Designing a minibinder for an SDR family oxidoreductase

The target is an SDR family NAD(P)-dependent oxidoreductase from Alphaproteobacteria.

Target sequence: MAKTIVVVGYGPGVSAAMAEKFGAEGFSVALVGRTEATLAAGVEGLKTRGITADAFPADAGDPASIRSAIVRARAALGLIGVIHWNAYSGRDFGDLLAADPAKLPGLFDVALVGLLSAVQEALADLKAAGDGAVLVTNGAFGEINPMIDAVALALGEVGVPLGNAAKAKLVGLLSARLRSEGVYVGEVTIAGVVRGTGPESPGIPTLEPAAIADAFWRLFKARDEIRARIG

Starting minibinder: DERDERRKKKIKRYKKILKEYESAIKEQAEYILDLAENGDDDDDDDDELEEALKQLDALIEAYKLIAMMFAQLLFNDDD

This is the structural model for those sequences.
């Protein structure tokens, strides 16, 4: 019986390559995201390739929504062997010195609350799979680097660094906590522009989505480190 | 609507910033070439060239980071 990968935050780029890679390796594929048209197109493309797939609309920042999507994916496709957390929130916090600190928790709805809710809901499946895994996509803006801080401030984009850093720490904590449960946790940090997800700029190397999916596959099979960095 | 107009304005801002960095990188590279053509191997010219190369590296790294943040904006209307 094929195991299911649940791809949360489905869209072009990394998550599409993950769906194709794991589907080609024999997983049934559950596509989770907010945009029904995007999910339907993804399911159609996977089915054309002979991959069992279905769509489960959800808001990755809403615990009840993401738990429901996981329940529905299990019911439709069977045992969940892998969660790929690719969901991202671009929620703007604004200028650090003027913004309302009461809005700060909302930056973490997807990066922390949704991710943890998904892991908790799927935990029994991940343990029963024998080789269960949580695979997390992250950006490089959470790294401790004064140049990153200066650029983020100049652009007015302080939410992305905070979300990236929090998610990276949660991945480390989940890895340690789930080790005794037999569940692998791994992260790929994207330190470049993924082909097909942004404007092409002649001076900037682009990263191939398939290479990122291959990095996740290596982590999944080898289980020998928590993090890989690409770019 | 207002959200679409804010997104378009932000995209235009990022494109302008990226262009400014491209120009600054070009100007710095030309400055470095001028130092290399007009310098000999004396100690003072080597220090100035080394500093110019460090500045070029910083511009390229900032440009890369800006492009990475811009890519996130372009796909930010998903979950």
């Amino acid at each position: 019986m094929a195991k299911t990968i649940v791809v949360v935050g489905y869209g072009p780029g990394v998550s599409a390559a993950m769906a194709e890679k794991f589907g080609a390796e024999g997983f049934s594929v559950a596509l989770v995201g907010r945009t029904e048209a995007t999910l339907a197109a993804g399911v159609e493309g996977l089915k054309t390739r002979g991959i069992t797939a279905d769509a489960f609309p959800a808001d990755a920042g809403d615990p009840a929504s993401i738990r429901s999507a996981i329940v529905r994916a299990r019911a439709a496709l069977g045992l969940i062997g892998v969660i790929h957390w690719n969901a991202y929130s671009g929620r703007d916090f604004g200028d650090l010195l003027a913004a309302d600190p009461a809005k700060l928790p909302g930056l973490f709805d997807v990066a922390l609350v949704g991710l943890l809710s998904a892991v908790q809901e799927a935990l029994a499946d991940l343990k029963a799979a024998g080789d269960g895994a949580v695979l997390v996509t992250n950006g490089a803006f959470g790294e401790i680097n004064p140049m990153i801080d200066a650029v983020a401030l100049a652009l007015g984009e302080v939410g992305v660094p905070l979300g990236n850093a929090a998610k990276a720490k949660l991945v480390g904590l989940l890895s340690a906590r789930l080790r005794s449960e037999g569940v692998y946790v791994g992260e790929v940090t994207i330190a470049g522009v993924v082909r097909g997800t942004g404007p092409e700029s002649p001076g900037i190397p682009t990263l191939e989505p398939a290479a990122i999916a291959d990095a996740f596959w290596r982590l999944f099979k080898a289980r020998d480190e928590i993090r890989a960095r690409i770019g | 609507d207002e959200r679409d107009e804010r997104r378009k304005k932000k995209i235009k801002r990022y494109k302008k910033i990226l262009k400014e960095y491209e120009s600054a990188i070009k100007e710095q590279a030309e400055y470095i070439l001028d130092l290399a053509e007009n310098g000999d191997d004396d100690d003072d010219d080597d220090d100035e060239l080394e500093e110019a190369l460090k500045q070029l590296d910083a511009l390229i790294e900032a440009y890369k980071l800006i492009a990475m943040m811009f890519a996130q904006l372009l796909f930010n209307d998903d979950d």

All structures and binding outcomes here are computed predictions, and none comes from an experiment.

Q: What happens when the binder's first helix has arginine 13 changed to tryptophan?

A: The variant ranks worse than the starting design. Arg13 lies against the target's Leu155 and hydrogen bonds to the backbone of Ala154 and Leu155. Tryptophan keeps the nonpolar contact but loses the bonds, which suggests that this spot values a long, flexible hydrogen bond donor over bulk.

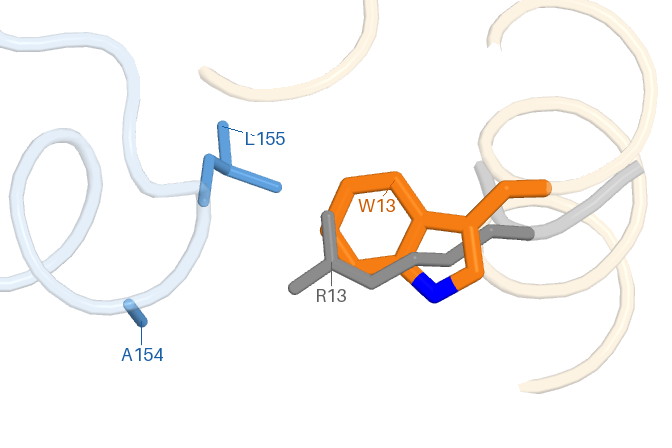
Arginine 13 to tryptophan beside Ala154 and Leu155, with the old side chain in gray, the new one in orange and the target's residues in blue. Each close-up shows one of several predicted models, with close polar atoms joined by dashes; the text follows the consensus of the predictions, so the two can differ.

Q: In the second helix, what comes of changing lysine 64 to phenylalanine?

A: The ranking is about the same, and the starting design stays. Lys64 hydrogen bonds to the backbone of the target's Ala191, whereas the ring rests on the target's Gly192 and Pro205. Nonpolar contact seems to offset the lost bond.

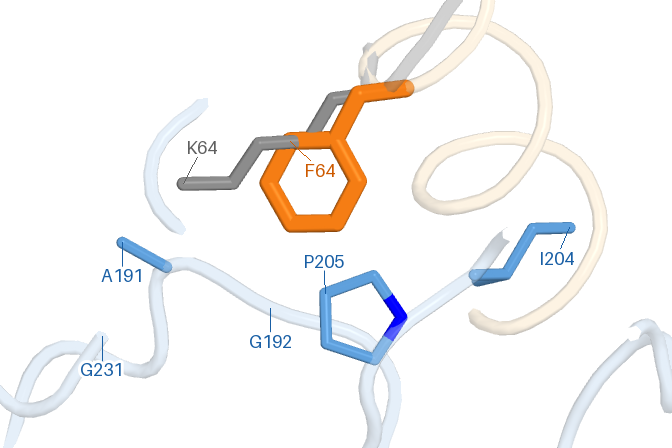
Lysine 64 to phenylalanine, with the target's Ala191, Gly192, Ile204 and Pro205.

Q: Suppose three replacements come together: arginine 13 to glutamate, leucine 65 to asparagine and phenylalanine 75 to isoleucine. How does the variant fare?

A: It ranks far worse, and the prediction cannot place it reliably on the target. Leu65 ordinarily sits among the target's Phe141, Met147, Ile148 and Val151, an oily patch unlikely to suit asparagine. Glutamate cannot donate Arg13's hydrogen bonds, and the ring that meets the target's Pro12 and Thr197 is gone too. The blame cannot be assigned to any one replacement.

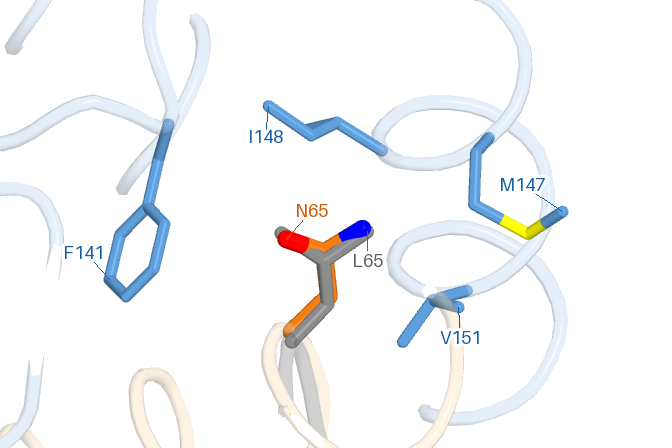
Leucine 65 to asparagine, with the target's Phe141, Met147, Ile148 and Val151.

Q: What about phenylalanine 75 to tyrosine, near the end of the second helix?

A: Predicted affinity is essentially unchanged. Either ring lies against the target's Pro12 and Thr197, and the added hydroxyl finds no hydrogen bond partner. The starting design remains in place.

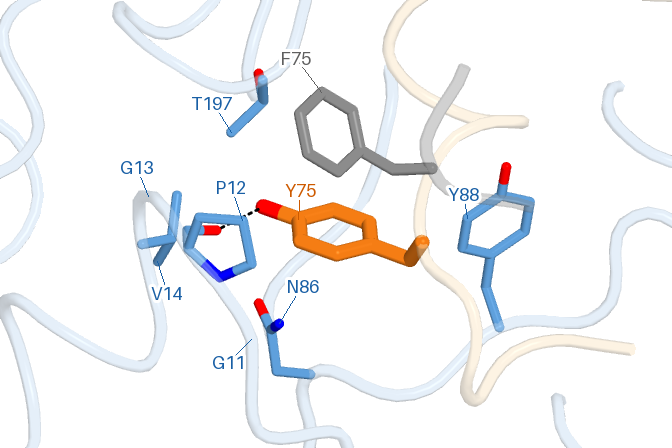
Phenylalanine 75 to tyrosine, with the target's Pro12, Tyr88 and Thr197.

Q: And phenylalanine 75 to glutamine?

A: This variant ranks better and becomes the best design so far. Gln75 keeps the contact with the target's Thr197 and gives up the one with Pro12. Elsewhere, the binder's Tyr63 settles against the target's Ser201, while its Asn76 leaves the target's Gly90. A slimmer, polar side chain may fit these loops more easily than a ring, though the contacts alone do not explain the gain.

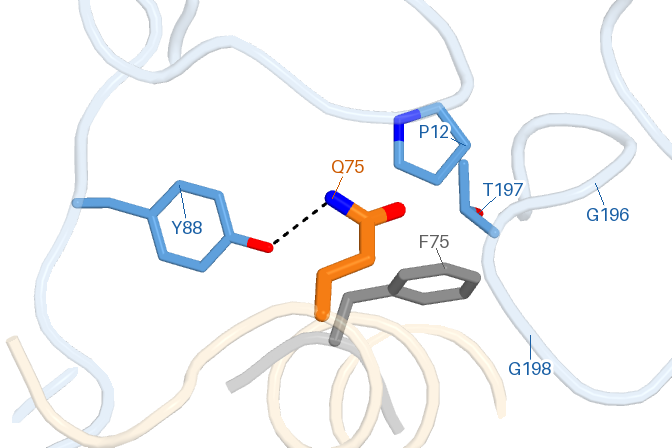
Phenylalanine 75 to glutamine, with the target's Pro12, Thr197 and Gly198.

Q: With Gln75 carried forward, what is the effect of aspartate 79 to glutamine at the binder's tip?

A: The variant ranks about level and is not kept. Asp79 only grazes the target's Arg34 and Arg91, while glutamine reaches the target's Gly9, Ala87 and Tyr88. It makes no hydrogen bonds there, and touch alone seems to add little.

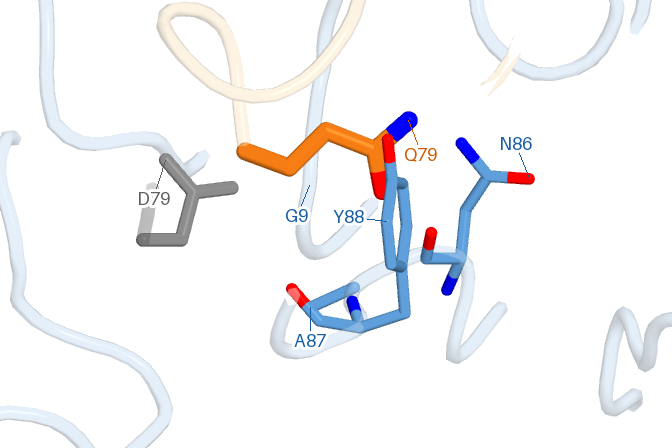
Aspartate 79 to glutamine near the target's Gly9, Ala87 and Tyr88, with the old binder laid onto the new pose.

Q: How does alanine 71 to serine, in the second helix, turn out?

A: There is no real change in rank, so alanine stays. Ala71 makes only glancing contact, whereas serine meets the target's Val193 and hydrogen bonds to Thr197 and the backbone of Val194. However, the binder's Arg13 and Lys64 lose their bonds to the target's Ala154 and Ala191, so gains and losses may cancel.

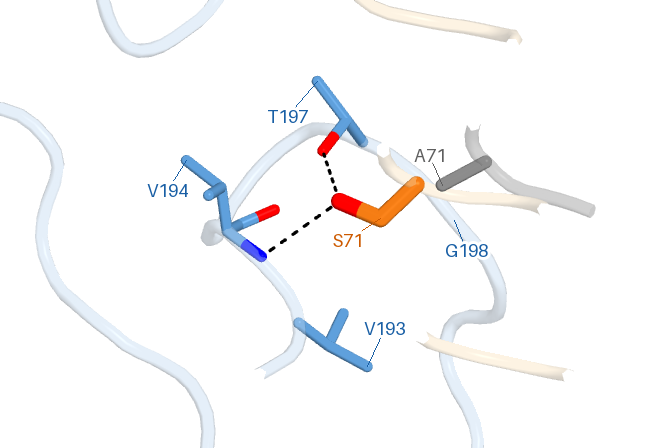
Alanine 71 to serine, with the target's Val193, Val194 and Thr197.

Q: What follows from reversing a charge, aspartate 78 to arginine?

A: Predicted affinity stays about where it is, and the replacement is set aside. Asp78 hydrogen bonds through its backbone to the target's Arg34. Arginine merely brushes that residue and finds no acidic partner in this pose.

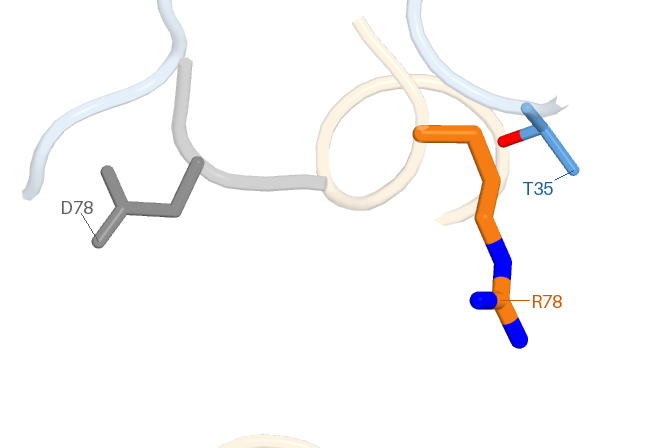
Aspartate 78 to arginine near the target's Thr35, with the old binder laid onto the new pose.

Q: What if lysine 10 to methionine, arginine 13 to alanine and phenylalanine 70 to leucine are combined?

A: Predicted affinity is far lower. Lys10 forms salt bridges with the target's Asp92 and Glu157, but uncharged methionine can only lean on Glu157. Ala13 is too short to keep arginine's hold on the target's Ala154 and Leu155. Leu70 still meets the target's Pro199, as phenylalanine does. The first helix's lost polar contacts are the likelier cause, although the replacements are not separated.

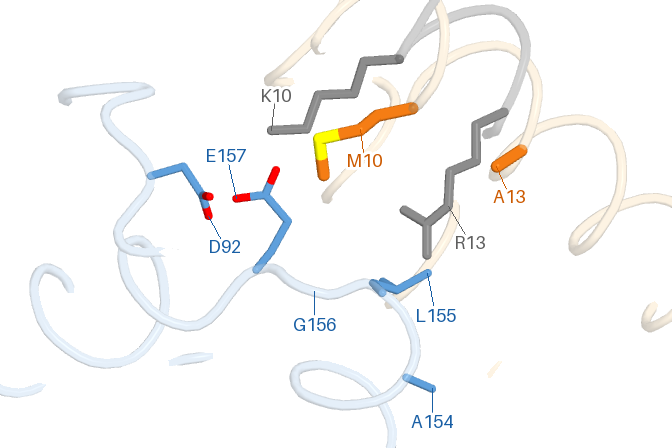
Lysine 10 to methionine and arginine 13 to alanine, with the target's Asp92, Ala154, Leu155 and Glu157.

Q: The second helix now takes glutamate 50 to arginine, asparagine 76 to alanine and aspartate 78 to arginine. Where does this variant rank?

A: It ranks better, and all three replacements enter the best design so far. Position 50 has no lasting contact with the target before or after. Ala76 gives up asparagine's contact and hydrogen bond with the target's Tyr88. Arg78 now forms salt bridges with the target's Asp59 and Asp109, lies along Gly61, Ser89 and Val110, and bonds backbone to backbone with Gly90, despite the like charge of the target's Arg91 nearby.

Arg78 alone makes no difference, so the gain needs at least one of its companions. Perhaps the smaller Ala76 lets the helix end settle differently.

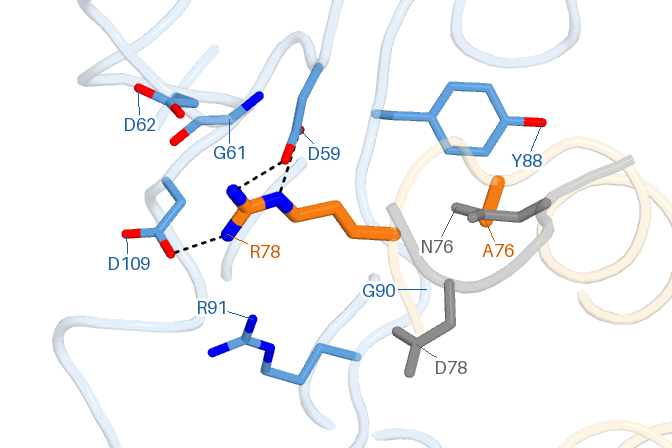
Aspartate 78 to arginine and asparagine 76 to alanine, with the target's Asp59, Tyr88, Gly90, Arg91 and Asp109.

Q: On this new background, what does alanine 71 to serine do?

A: Here it ranks worse. Ala71 already touches the target's Val193, and serine adds a hydrogen bond to Thr197. Meanwhile the binder's Ala67, Met69 and Leu73 lose contact with the target's Ile204, Pro161 and Gly90, respectively. As before, the hydroxyl seems to win its bonding at a cost elsewhere, and this time the cost appears greater.

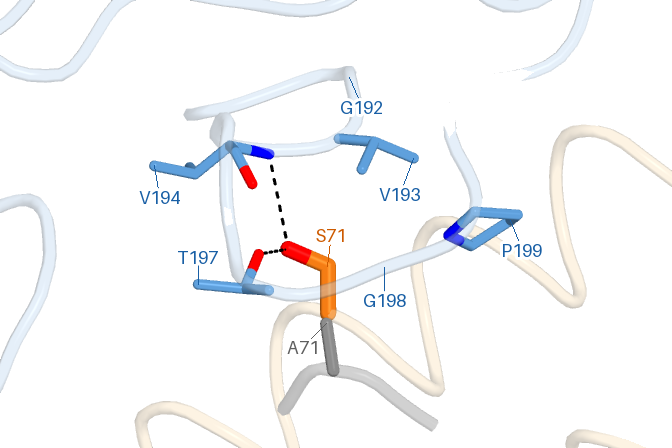
Alanine 71 to serine, with the target's Val193, Thr197 and Pro199.

Q: How do tyrosine 14 to leucine, alanine 71 to serine and arginine 78 to glutamine fare together?

A: The combination has lower predicted affinity. Leu14 still touches the target's Leu155 but loses tyrosine's contact and hydrogen bond with Glu157. Gln78 keeps none of arginine's interactions, while Ser71 bonds to the target's Val194 and Thr197. Since serine alone already ranks worse, the cost of the other two is uncertain.

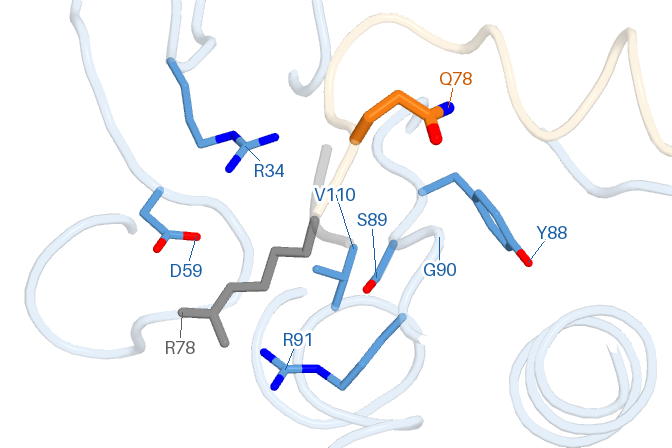
Arginine 78 to glutamine, with the target's Asp59, Ser89, Gly90 and Val110.

Q: What is the result of glutamate 61 to methionine, in the second helix?

A: The two designs rank alike, and glutamate stays. Both side chains rest on the target's Met147, so a more hydrophobic residue appears to add little at this edge of the oily patch.

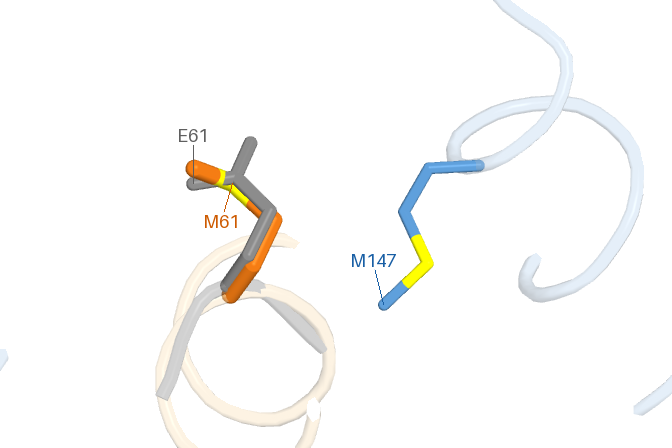
Glutamate 61 to methionine, with the target's Met147.

Q: And aspartate 77 to tyrosine, near the binder's end?

A: The ranking hardly moves, and the variant is not adopted. Asp77 touches the target's Ala87 and hydrogen bonds with Arg34 and Tyr88, whereas tyrosine only skims Arg34. The binder's Arg78 also loses its salt bridge to the target's Asp59. Contacts gained by the first helix may compensate, or these bonds may be worth less than they look.

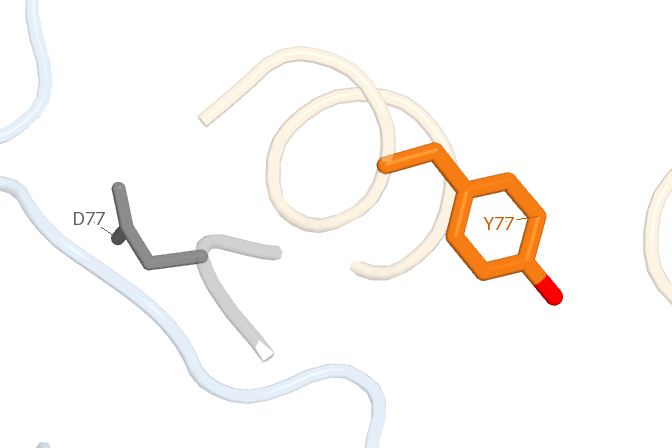
Aspartate 77 to tyrosine, with the old binder laid onto the new pose and no target residue close enough to draw.

Q: What happens with leucine 18 to tyrosine, alanine 71 to serine and leucine 74 to arginine?

A: This variant ranks worse. Tyr18 adds the target's Ile204 to leucine's contact with Pro199. Arg74 lies against the target's Thr197, which leucine scarcely reaches, and Ser71 again bonds to that loop. Yet the binder's Met69, Leu73 and Gln75 lose their links to the target's Pro161, Gly90 and Pro12, respectively. The new contacts may displace the helix, though no single replacement can be blamed.

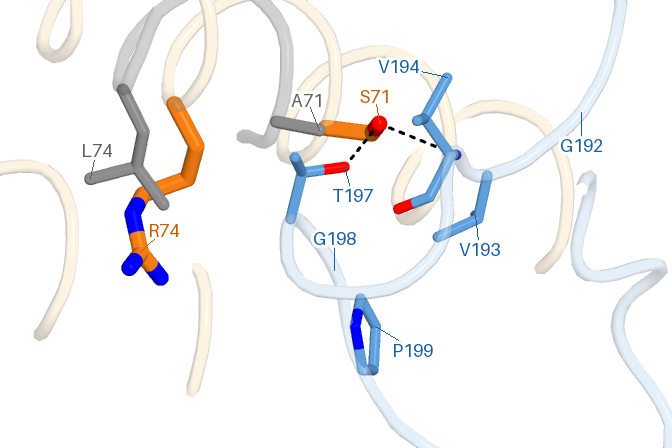
Alanine 71 to serine and leucine 74 to arginine, with the target's Val193, Val194 and Thr197.

Q: With Arg50, Ala76 and Arg78 present, how does aspartate 79 to glutamine fare?

A: Predicted affinity is higher, making this the best design so far. Asp79 hardly reaches the target's Gly90 and Arg91. Gln79 nestles against the target's Gly9, hydrogen bonds to the backbone of Gly9, Asn86 and Tyr88, and pairs its own backbone with that of Arg34. An amide can donate hydrogen bonds as well as accept them, which suits exposed backbone. The same replacement is neutral on the earlier background, so the intervening changes probably position it to bond.

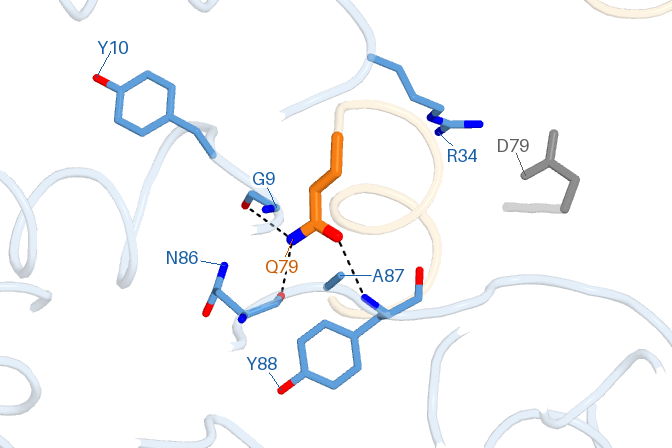
Aspartate 79 to glutamine near the target's Gly9, Arg34, Asn86 and Tyr88, with the old binder laid onto the new pose.

Q: Keeping Gln79, what does leucine 18 to tyrosine do by itself in the first helix?

A: It ranks far worse. Tyrosine again reaches the target's Ile204 as well as Pro199, but the binder's Leu73, Ala76 and Asp77 lose their contacts with the target's Gly90, Ser89 and Arg34, respectively. The larger ring may shift the binder enough to loosen the end of its second helix.

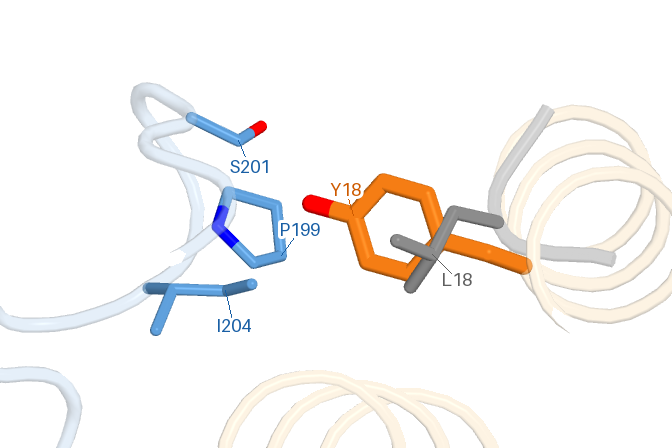
Leucine 18 to tyrosine, with the target's Pro199, Ser201 and Ile204.

Q: What about tyrosine 14 to isoleucine, in the same helix?

A: The variant ranks worse and is dropped. Tyr14 spans the target's Leu155 and Glu157 and hydrogen bonds to the latter. Isoleucine only grazes Leu155, and the binder's Leu73, Ala76 and Asp77 again lose contacts. Tyrosine's reach and hydroxyl probably both help, which fits the lost Glu157 contact with leucine too.

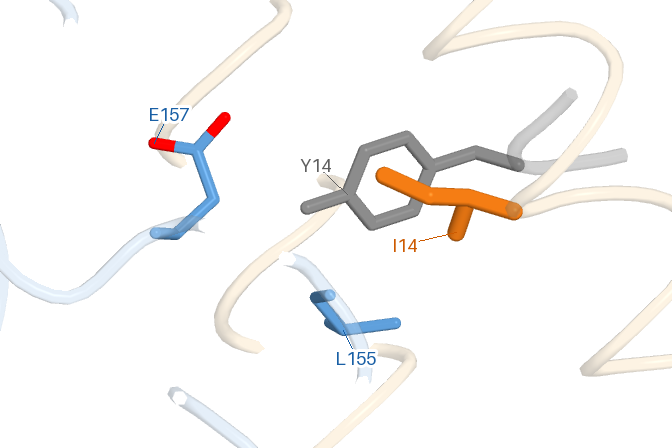
Tyrosine 14 to isoleucine, with the target's Leu155 and Glu157.

The best design overall carries glutamate 50 to arginine, phenylalanine 75 to glutamine, asparagine 76 to alanine, aspartate 78 to arginine and aspartate 79 to glutamine. It ranks far better than the start, and its interface is predicted with confidence.

Final minibinder: DERDERRKKKIKRYKKILKEYESAIKEQAEYILDLAENGDDDDDDDDELREALKQLDALIEAYKLIAMMFAQLLQADRQ

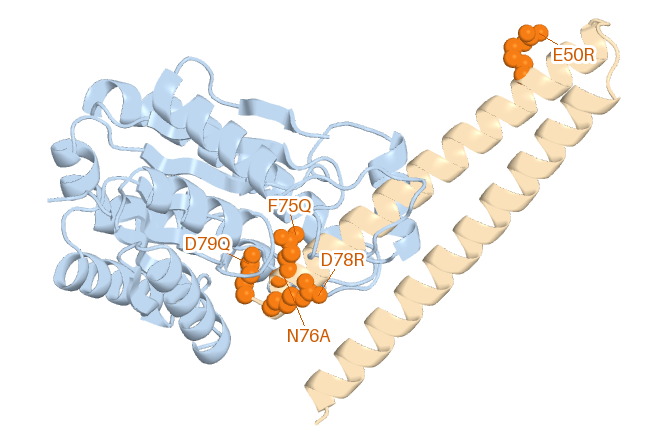
The final complex, with the target in pale blue, the binder in pale orange and the side chains that differ from the start as orange spheres.

The predictions favor a hydrophobic center, with the binder's Leu65, Ile66, Met68 and Met69 covering the target's surface around Phe141, Ile148, Val151 and Leu155, although none of these binder residues is varied alone. Beside it, they favor a positive charge at binder position 10 and tyrosine at 14, both facing the target's Glu157, and arginine at 13 to bond with the backbone of the target's Leu155. Binder positions 61, 64 and 77 tolerate the replacements tried.

Toward the target's Val193 to Pro199 loop, the predictions favor modest side chains on the binder: leucine at 18, alanine at 71 and glutamine at 75. At the tip they favor Gln79 bonding to target backbone, in the company of Arg50, Ala76 and Arg78. Arg78 ends up against the target's Pro12 without its earlier salt bridges, so those do not appear essential. The changes to avoid are tyrosine at 18, serine at 71, a shorter aliphatic residue at 14 and the loss of the first helix's polar contacts.